The binder covers a surface of the Lupus La protein made up of a strand bearing an exposed tryptophan, neighbouring loops and a short helix rich in charged residues, and part of the C-terminal helix.

Target sequence: MRGSHHHHHHGSLEEKIGCLLKFSGDLDDQTCREDLHILFSNHGEIKWIDFVRGAKEGIILFKEKAKEALGKAKDANNGNLQLRNKEVTWEVLEGEVEKEALKKIIEDQQESLNKWKSKGR

Starting design, a 68-residue minibinder: SEEEEEIRRIANELEKYIDVIFNILEDYIESSGPENAEEIKRIITKIKQYLYSIVDRIYVLLMAILSQ

Computed backbone of the complex, before any changes:
Amino acid sequence: MRGSHHHHHHGSLEEKIGCLLKFSGDLDDQTCREDLHILFSNHGEIKWIDFVRGAKEGIILFKEKAKEALGKAKDANNGNLQLRNKEVTWEVLEGEVEKEALKKIIEDQQESLNKWKSKGR
Amino acid sequence: SEEEEEIRRIANELEKYIDVIFNILEDYIESSGPENAEEIKRIITKIKQYLYSIVDRIYVLLMAILSQ
């Protein structure tokens, strides 16, 4: 995996293509990561959430394809997937927007890991 | 207020640490292939969810204190 084994650094960009779901709206100020885990608990495994409390948008990285997780979640909720009873716009990211978002998430994950390792010295 | 922003920042940092730690742990379990790997992953996922819930409760408590 290191060299051609890049599993631990969260995979290559190719492995994560189609796995980002953006959500946005006039979100409730108490919306949190737990809400997203609950919402998708039986529909797709979440690997990372780029979201802060008080924000009106965020990005979910799924282990598998986001389109499948979103479809399952919508089917379970009559096509209307809300956060704390607020309407939410859901968008599977593609193209350059997807690549930039993946790059930011991977860098954020790596930065957090490096911070942990340096504190261990 | 400045205190509310700082508490929000800290809560976000704690949640990022939870993500980092559990991604490492989950990757280790997948690569090592222990007996009962699926059961261990279910337990780990539940613990992760509890940690997110604890962060939420601490956040709510601190915001309530500031609003006094």

Binder helix 1 runs past target R33, R53, K47 and W48 and reaches L113 and W116. Binder helix 2 meets target R33, E34, H37 and R53. All structures and outcomes here are computed from predictions of the binding interface, and none is measured.

## Candidate 1: Y17D and K48Q

In the starting design, binder Y17 on helix 1 grazes target K115 and K119, while binder K48 on helix 2 grazes target H37 and I46. Together, Y17D and K48Q are expected to enhance affinity, and this candidate becomes the running best.

Neither new residue holds a steady contact, and binder E15 loses its packing and salt bridge with target R33, so the contacts do not explain the gain. A more negative binder may suit this lysine- and arginine-rich surface.

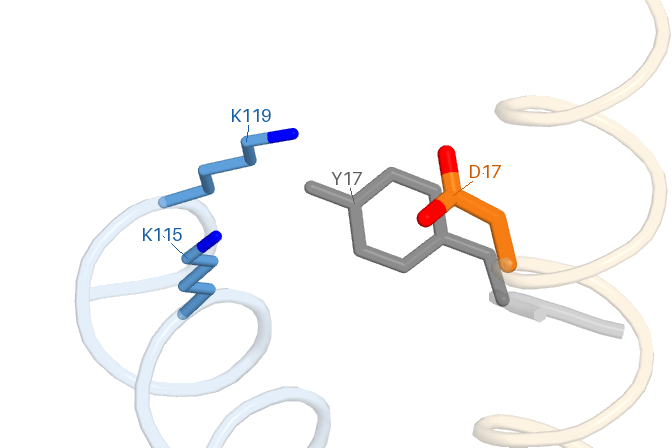
Binder Y17D near target K115 and K119, with the old side chain in gray, the new one in orange and target residues in blue. Each close-up shows one of several predicted models, with close polar atoms joined by dashes; only those that persist from model to model count as bonds in the text.

## Candidate 2: D56L and Y59W

Both mutations sit on helix 2 beside target R53, which forms a salt bridge with binder D56 and packs against binder Y59. Predicted affinity is essentially unchanged, and the running best stays.

Binder L56 only brushes target R53, while W59 packs against it as the tyrosine does. Elsewhere, binder D17 gains packing with target W116, and binder D19 a hydrogen bond to target H37. Either the lost salt bridge matters little or the other changes offset it.

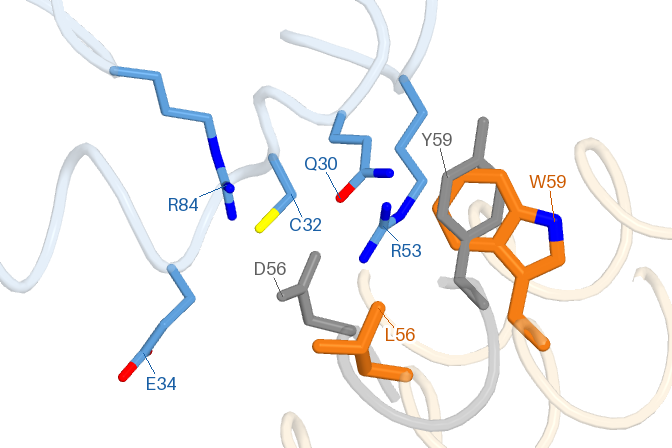
Binder Y59W and D56L with target Q30, C32, E34, R53 and R84.

## Candidate 3: E15I and D27G

These mutations remove acids from helix 1: binder E15 forms a salt bridge with target R53, and binder D27 lightly touches target K47. The pair is expected to reduce affinity sharply and is dropped.

The binder cannot be placed on the target with confidence, so its new contacts are unknown. Losing the salt bridge is a plausible cause, though glycine may also loosen the helix.

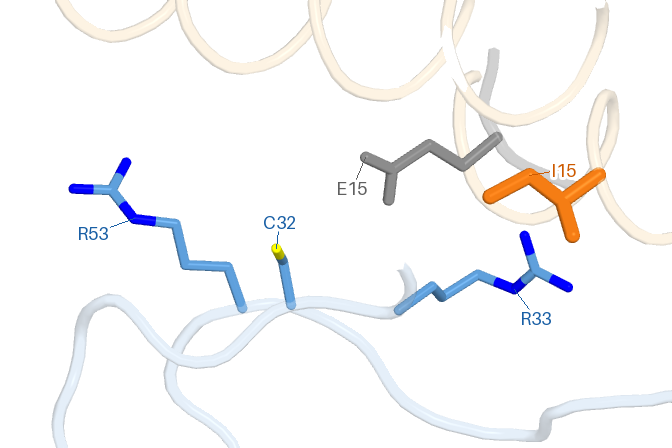
Binder E15I beside target C32, R33 and R53.

## Candidate 4: E15M and S53D

Methionine replaces binder E15, the partner of target R53, and aspartate replaces binder S53, which just reaches target E34 from helix 2. A large reduction in affinity is expected, and neither mutation is kept.

The prediction gives no reliable arrangement of the complex. Methionine has roughly the reach of glutamate but cannot pair with an arginine's charge. Binder D53 might also repel target E34, and this candidate cannot separate those effects.

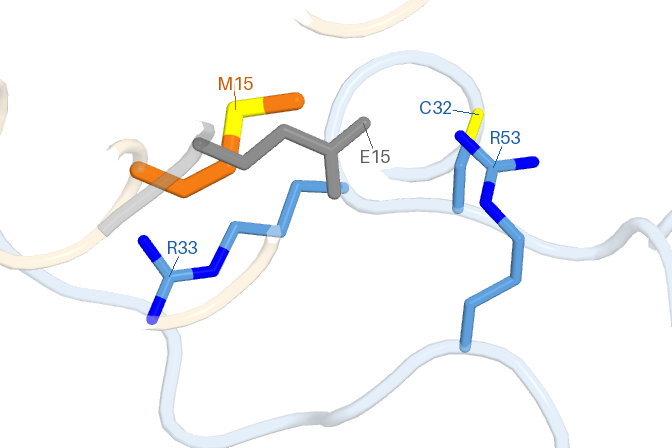
Binder E15M with target C32, R33 and R53.

## Candidate 5: E15W and K41Q

E15W puts a bulky ring in place of the binder acid paired with target R53. K41Q neutralizes a helix 2 lysine lying near the like-charged target K63. This combination is expected to reduce affinity greatly, leaving the running best in place.

The binder's position is too uncertain to read contacts from. Any relief of lysine repulsion seems to be outweighed, perhaps by the loss of charge at position 15.

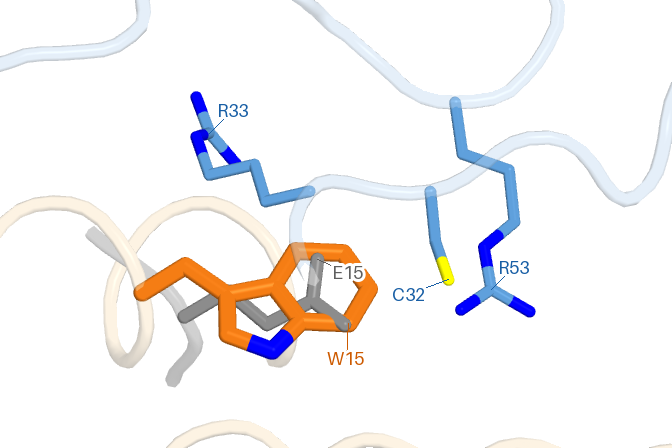
Binder E15W near target C32, R33 and R53.

## Candidate 6: D19L and D56L

Binder D19 on helix 1 forms a salt bridge with target R33 and rests against target W48, while binder D56 pairs with target R53. Changing both to leucine is expected to reduce affinity, and the candidate is set aside.

No dependable binding geometry emerges. Because D56L is tolerated alongside Y59W, suspicion falls on D19L, which removes a polar group from the interface, although neither mutation is tested alone.

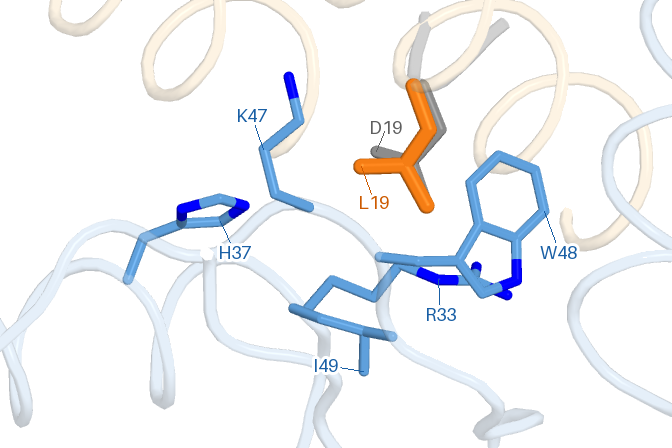
Binder D19L among target R33, H37, K47, W48 and I49.

## Candidate 7: E15A and K16W

These helix 1 neighbours both form salt bridges, binder E15 with target R53 and binder K16 with target D108. With alanine and tryptophan in their places, affinity is expected to fall steeply. Candidate 1 remains the running best.

The model does not settle on a trustworthy placement. Loss of binder E15 is common to all the large setbacks so far, which suggests that its charge matters, though K16W may add a cost of its own.

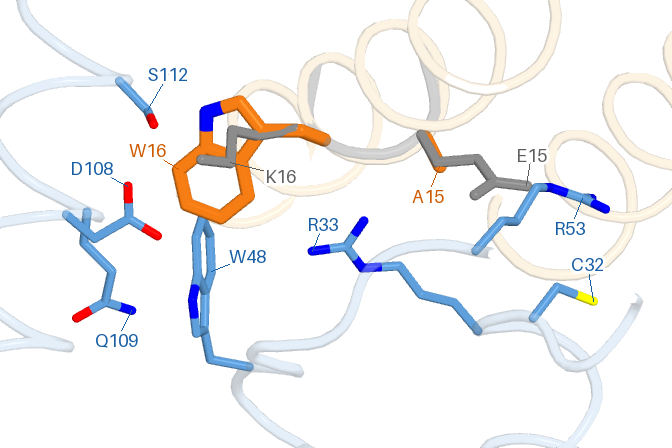
Binder K16W and E15A, laid onto the earlier design's pose, with target C32, R33, W48, R53, D108, Q109 and S112.

## Candidate 8: N12D and Y52H

On helix 1, binder N12 packs against target V52 and hydrogen-bonds to the backbone of target R53. On helix 2, binder Y52 lies against target E34 and H37. N12D and Y52H together are expected to enhance affinity greatly, and both enter the running best.

Binder D12 keeps the asparagine's contacts and adds packing and a salt bridge with target R53, while H52 keeps the tyrosine's partners. Binder D17 also gains packing with target W116, and binder D19 a hydrogen bond to target H37. Adding charge beside an arginine with little change of shape is an attractive explanation, but the histidine may contribute too.

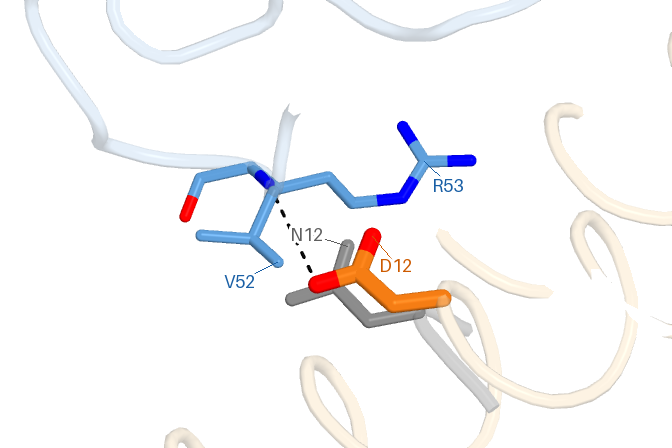
Binder N12D beside target V52 and R53.

## Candidate 9: D19Q

Binder D19 now has a salt bridge to target R33, a hydrogen bond to target H37 and packing with target W48. On its own, D19Q is expected to reduce affinity substantially, so the running best holds.

Binder Q19 stays against target W48 and hydrogen-bonds to the backbone of target I49, but gives up R33 and H37. Binder E15 picks up a salt bridge with target R33, while binder D17 and V20 lose their packing with target W116. In this setting, the new interactions apparently fail to replace the old ones.

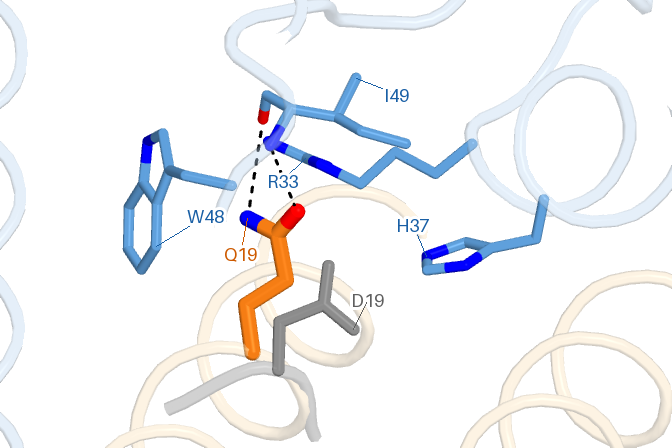
Binder D19Q with target R33, H37, W48 and I49.

## Candidate 10: K41L

In the running best, binder K41 forms a salt bridge with target E45 while sitting close to target K63. Leucine here is expected to reduce affinity and is not carried forward.

Binder L41 makes no lasting contact, although binder E26 gains a salt bridge with target K47. The lysine's attraction to target E45 probably outweighs its repulsion from K63.

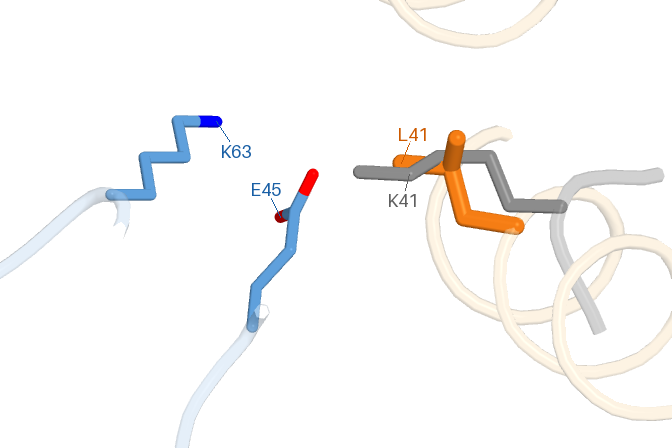
Binder K41L near target E45 and K63.

## Candidate 11: D27S

Serine replaces binder D27, a helix 1 acid that now pairs with target K47. Lower affinity is expected, and the aspartate stays.

Binder S27 has no stable partner on the target. Binder E26 takes up a salt bridge with target K47, but that exchange seems not to make up for removing a negative charge near the lysine.

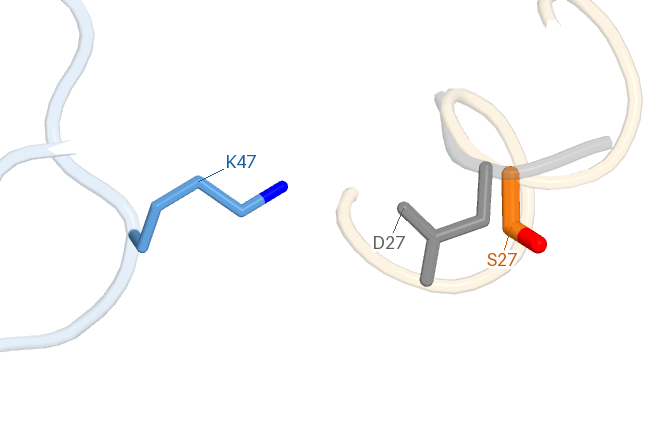
Binder D27S beside target K47.

## Candidate 12: D19Q and V60N

D19Q again replaces the binder aspartate that contacts target R33, H37 and W48. It comes with V60N, at a helix 2 position that has no consistent target contact. The pair is expected to enhance affinity and becomes the running best.

Binder Q19 again packs against target W48 and bonds to the I49 backbone, while binder N60 only skims target Q30. Binder D12 trades its salt bridge and hydrogen bond with target R53 for a salt bridge with R33. Binder E15 also pairs with target R33, and binder E26 with target K47, while binder K16 lets go of target D108.

Only V60N separates this from candidate 9, so it accounts for the reversal when Q19 is present. Its own faint contact does not explain why, and a small shift in how the binder sits is one possibility.

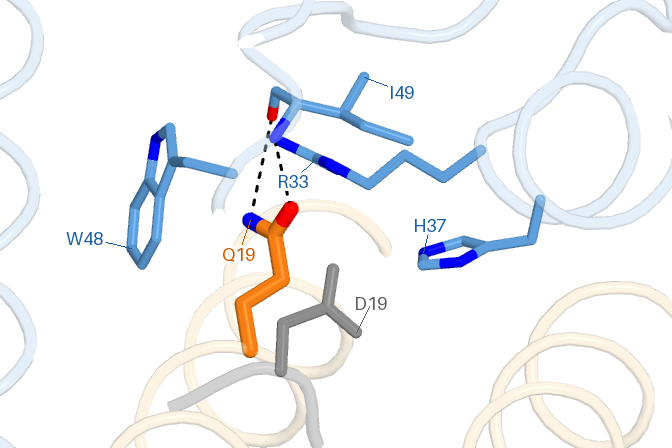
Binder D19Q among target R33, H37, W48 and I49.

## Candidate 13: H52F

Binder H52 packs against target R33, E34 and H37 and hydrogen-bonds to H37. The mutation to phenylalanine is expected to enhance affinity, and it joins the running best.

Binder F52 keeps the same packing partners without the hydrogen bond. A somewhat larger, nonpolar ring may cover this patch better and cost less to remove from water, suggesting that packing matters more here than the polar contact.

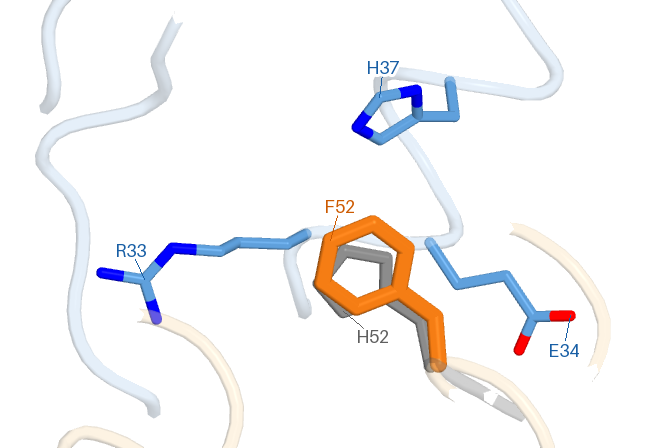
Binder H52F against target R33, E34 and H37.

## Candidate 14: D12F and Y59F

Binder D12 pairs with target R33 and packs against target V52, and binder Y59 rests on target R53. Phenylalanine at both positions is expected to reduce affinity markedly, and neither is adopted.

Binder F12 packs against target F51 and V52 but cannot form the salt bridge, while binder F59 stays on target R53. Binder D17 also loses its salt bridge with target K119. The missing charge at position 12 is the likelier cause, though the lost tyrosine hydroxyl cannot be excluded.

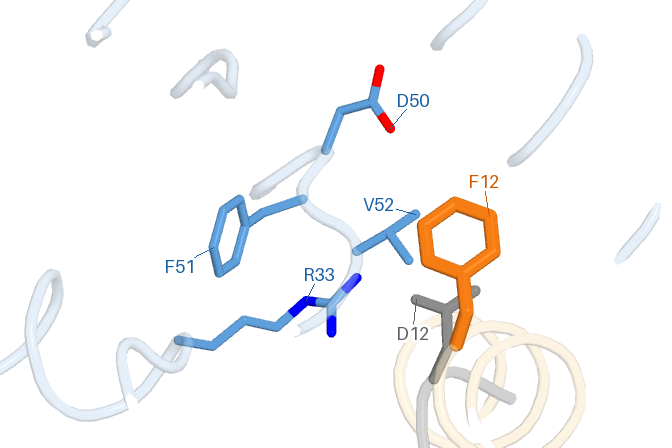
Binder D12F with target R33, D50, F51 and V52.

## Candidate 15: E15K

Binder E15 now packs against target R33 and forms salt bridges with both R33 and R53. Reversing its charge is expected to reduce affinity severely, so the running best is unchanged.

Binder K15 places a positive charge near target R53. Binder D12 and D17 lose their salt bridges with target R33 and K119, respectively, although binder K16 regains target D108. Replacing attraction with repulsion probably unsettles the wider interface.

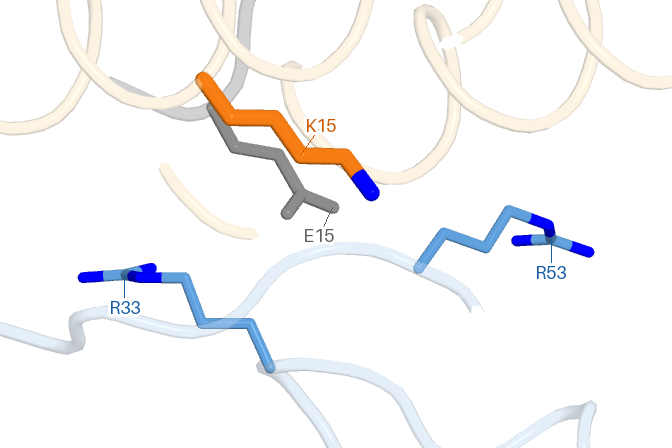
Binder E15K near target R33 and R53.

## Candidate 16: E15P

Proline replaces binder E15 within helix 1, where the acid links target R33 and R53. The expected result is a large loss of affinity, and the mutation is discarded.

Binder P15 still packs against target R33, but the salt bridges are gone, as is the one from binder D12 to R33. New pairings, including binder E13 with target K115, do not compensate. Lost charge is the likely cause, perhaps compounded by proline's disruption of helical hydrogen bonding.

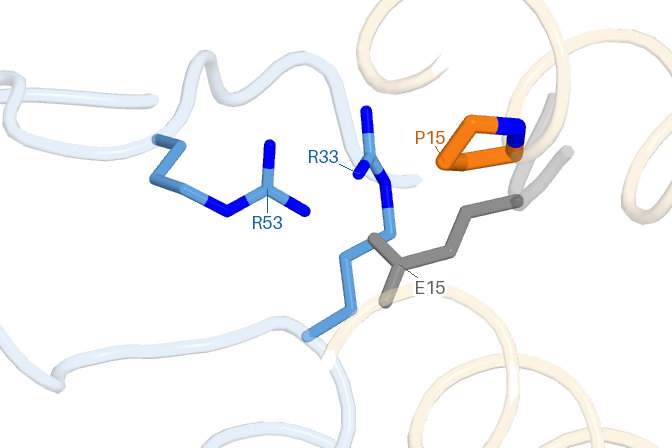
Binder E15P with target R33 and R53.

## Candidate 17: E15V

E15V puts a short, branched, nonpolar side chain where the binder glutamate reaches target R33 and R53. It is expected to reduce affinity strongly, and E15 is retained.

Binder V15 makes no persistent target contact, and binder F52 loses its packing with target E34. Valine brings neither lysine's repulsion nor proline's backbone constraint, so the absent carboxylate is the simplest explanation that fits every mutation at this position.

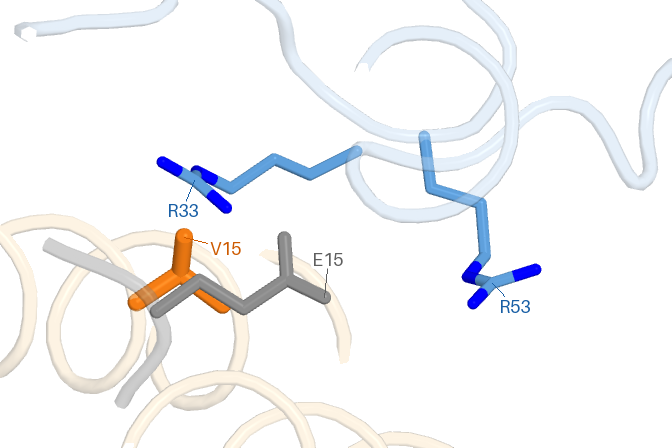
Binder E15V beside target R33 and R53.

## Candidate 18: S53G

S53G removes the side chain of a binder serine on helix 2 that makes only glancing contact with target E34. Affinity is expected to stay about the same, and the running best keeps its serine.

Binder G53 is just as marginally in touch with target E34, which suggests that the hydroxyl contributes little.

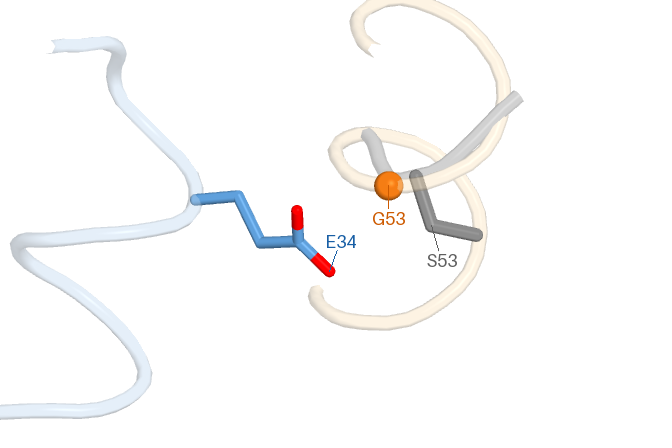
Binder S53G near target E34.

## The overall best and what the target wants

Candidate 13 is the overall best. It carries N12D, Y17D, D19Q, K48Q, Y52F and V60N, which together are expected to enhance affinity greatly over the starting design, and its interface is predicted with confidence.

Final sequence: SEEEEEIRRIADELEKDIQVIFNILEDYIESSGPENAEEIKRIITKIQQYLFSIVDRIYNLLMAILSQ

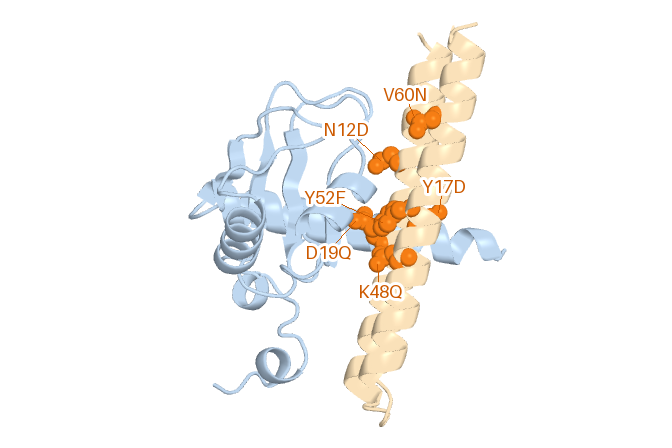
The whole final complex, with the target in pale blue, the binder in pale orange and side chains that differ from the start as orange spheres.

Above all, the predictions favor acidic side chains facing target R33 and R53. Glutamate at binder position 15 reaches both, and every candidate that replaces it has much lower predicted affinity. Aspartate at binder position 12 appears to help, though it is only tested alongside other mutations. At binder position 52, phenylalanine is favored over histidine for covering target R33, E34 and H37.

Along the target's strand, the favored binder has polar groups that bond to the backbone: binder Q19 to target I49 and binder N23 to target K47. That glutamine is favored over aspartate only together with binder N60. Nonpolar binder V20, I21 and I24 cover the patch formed by target W48, L113 and W116, although no mutation tests them. Toward the edges, the predictions favor keeping binder K41 near target E45 and binder D27 near target K47, and the final model pairs binder D17 with target K119.

The predictions argue against neutral or positive residues at binder position 15, and generally against trading salt bridges for hydrophobic bulk, with D56L alongside Y59W as the tolerated exception. They also caution against judging a mutation in only one setting, since D19Q fares very differently with and without V60N.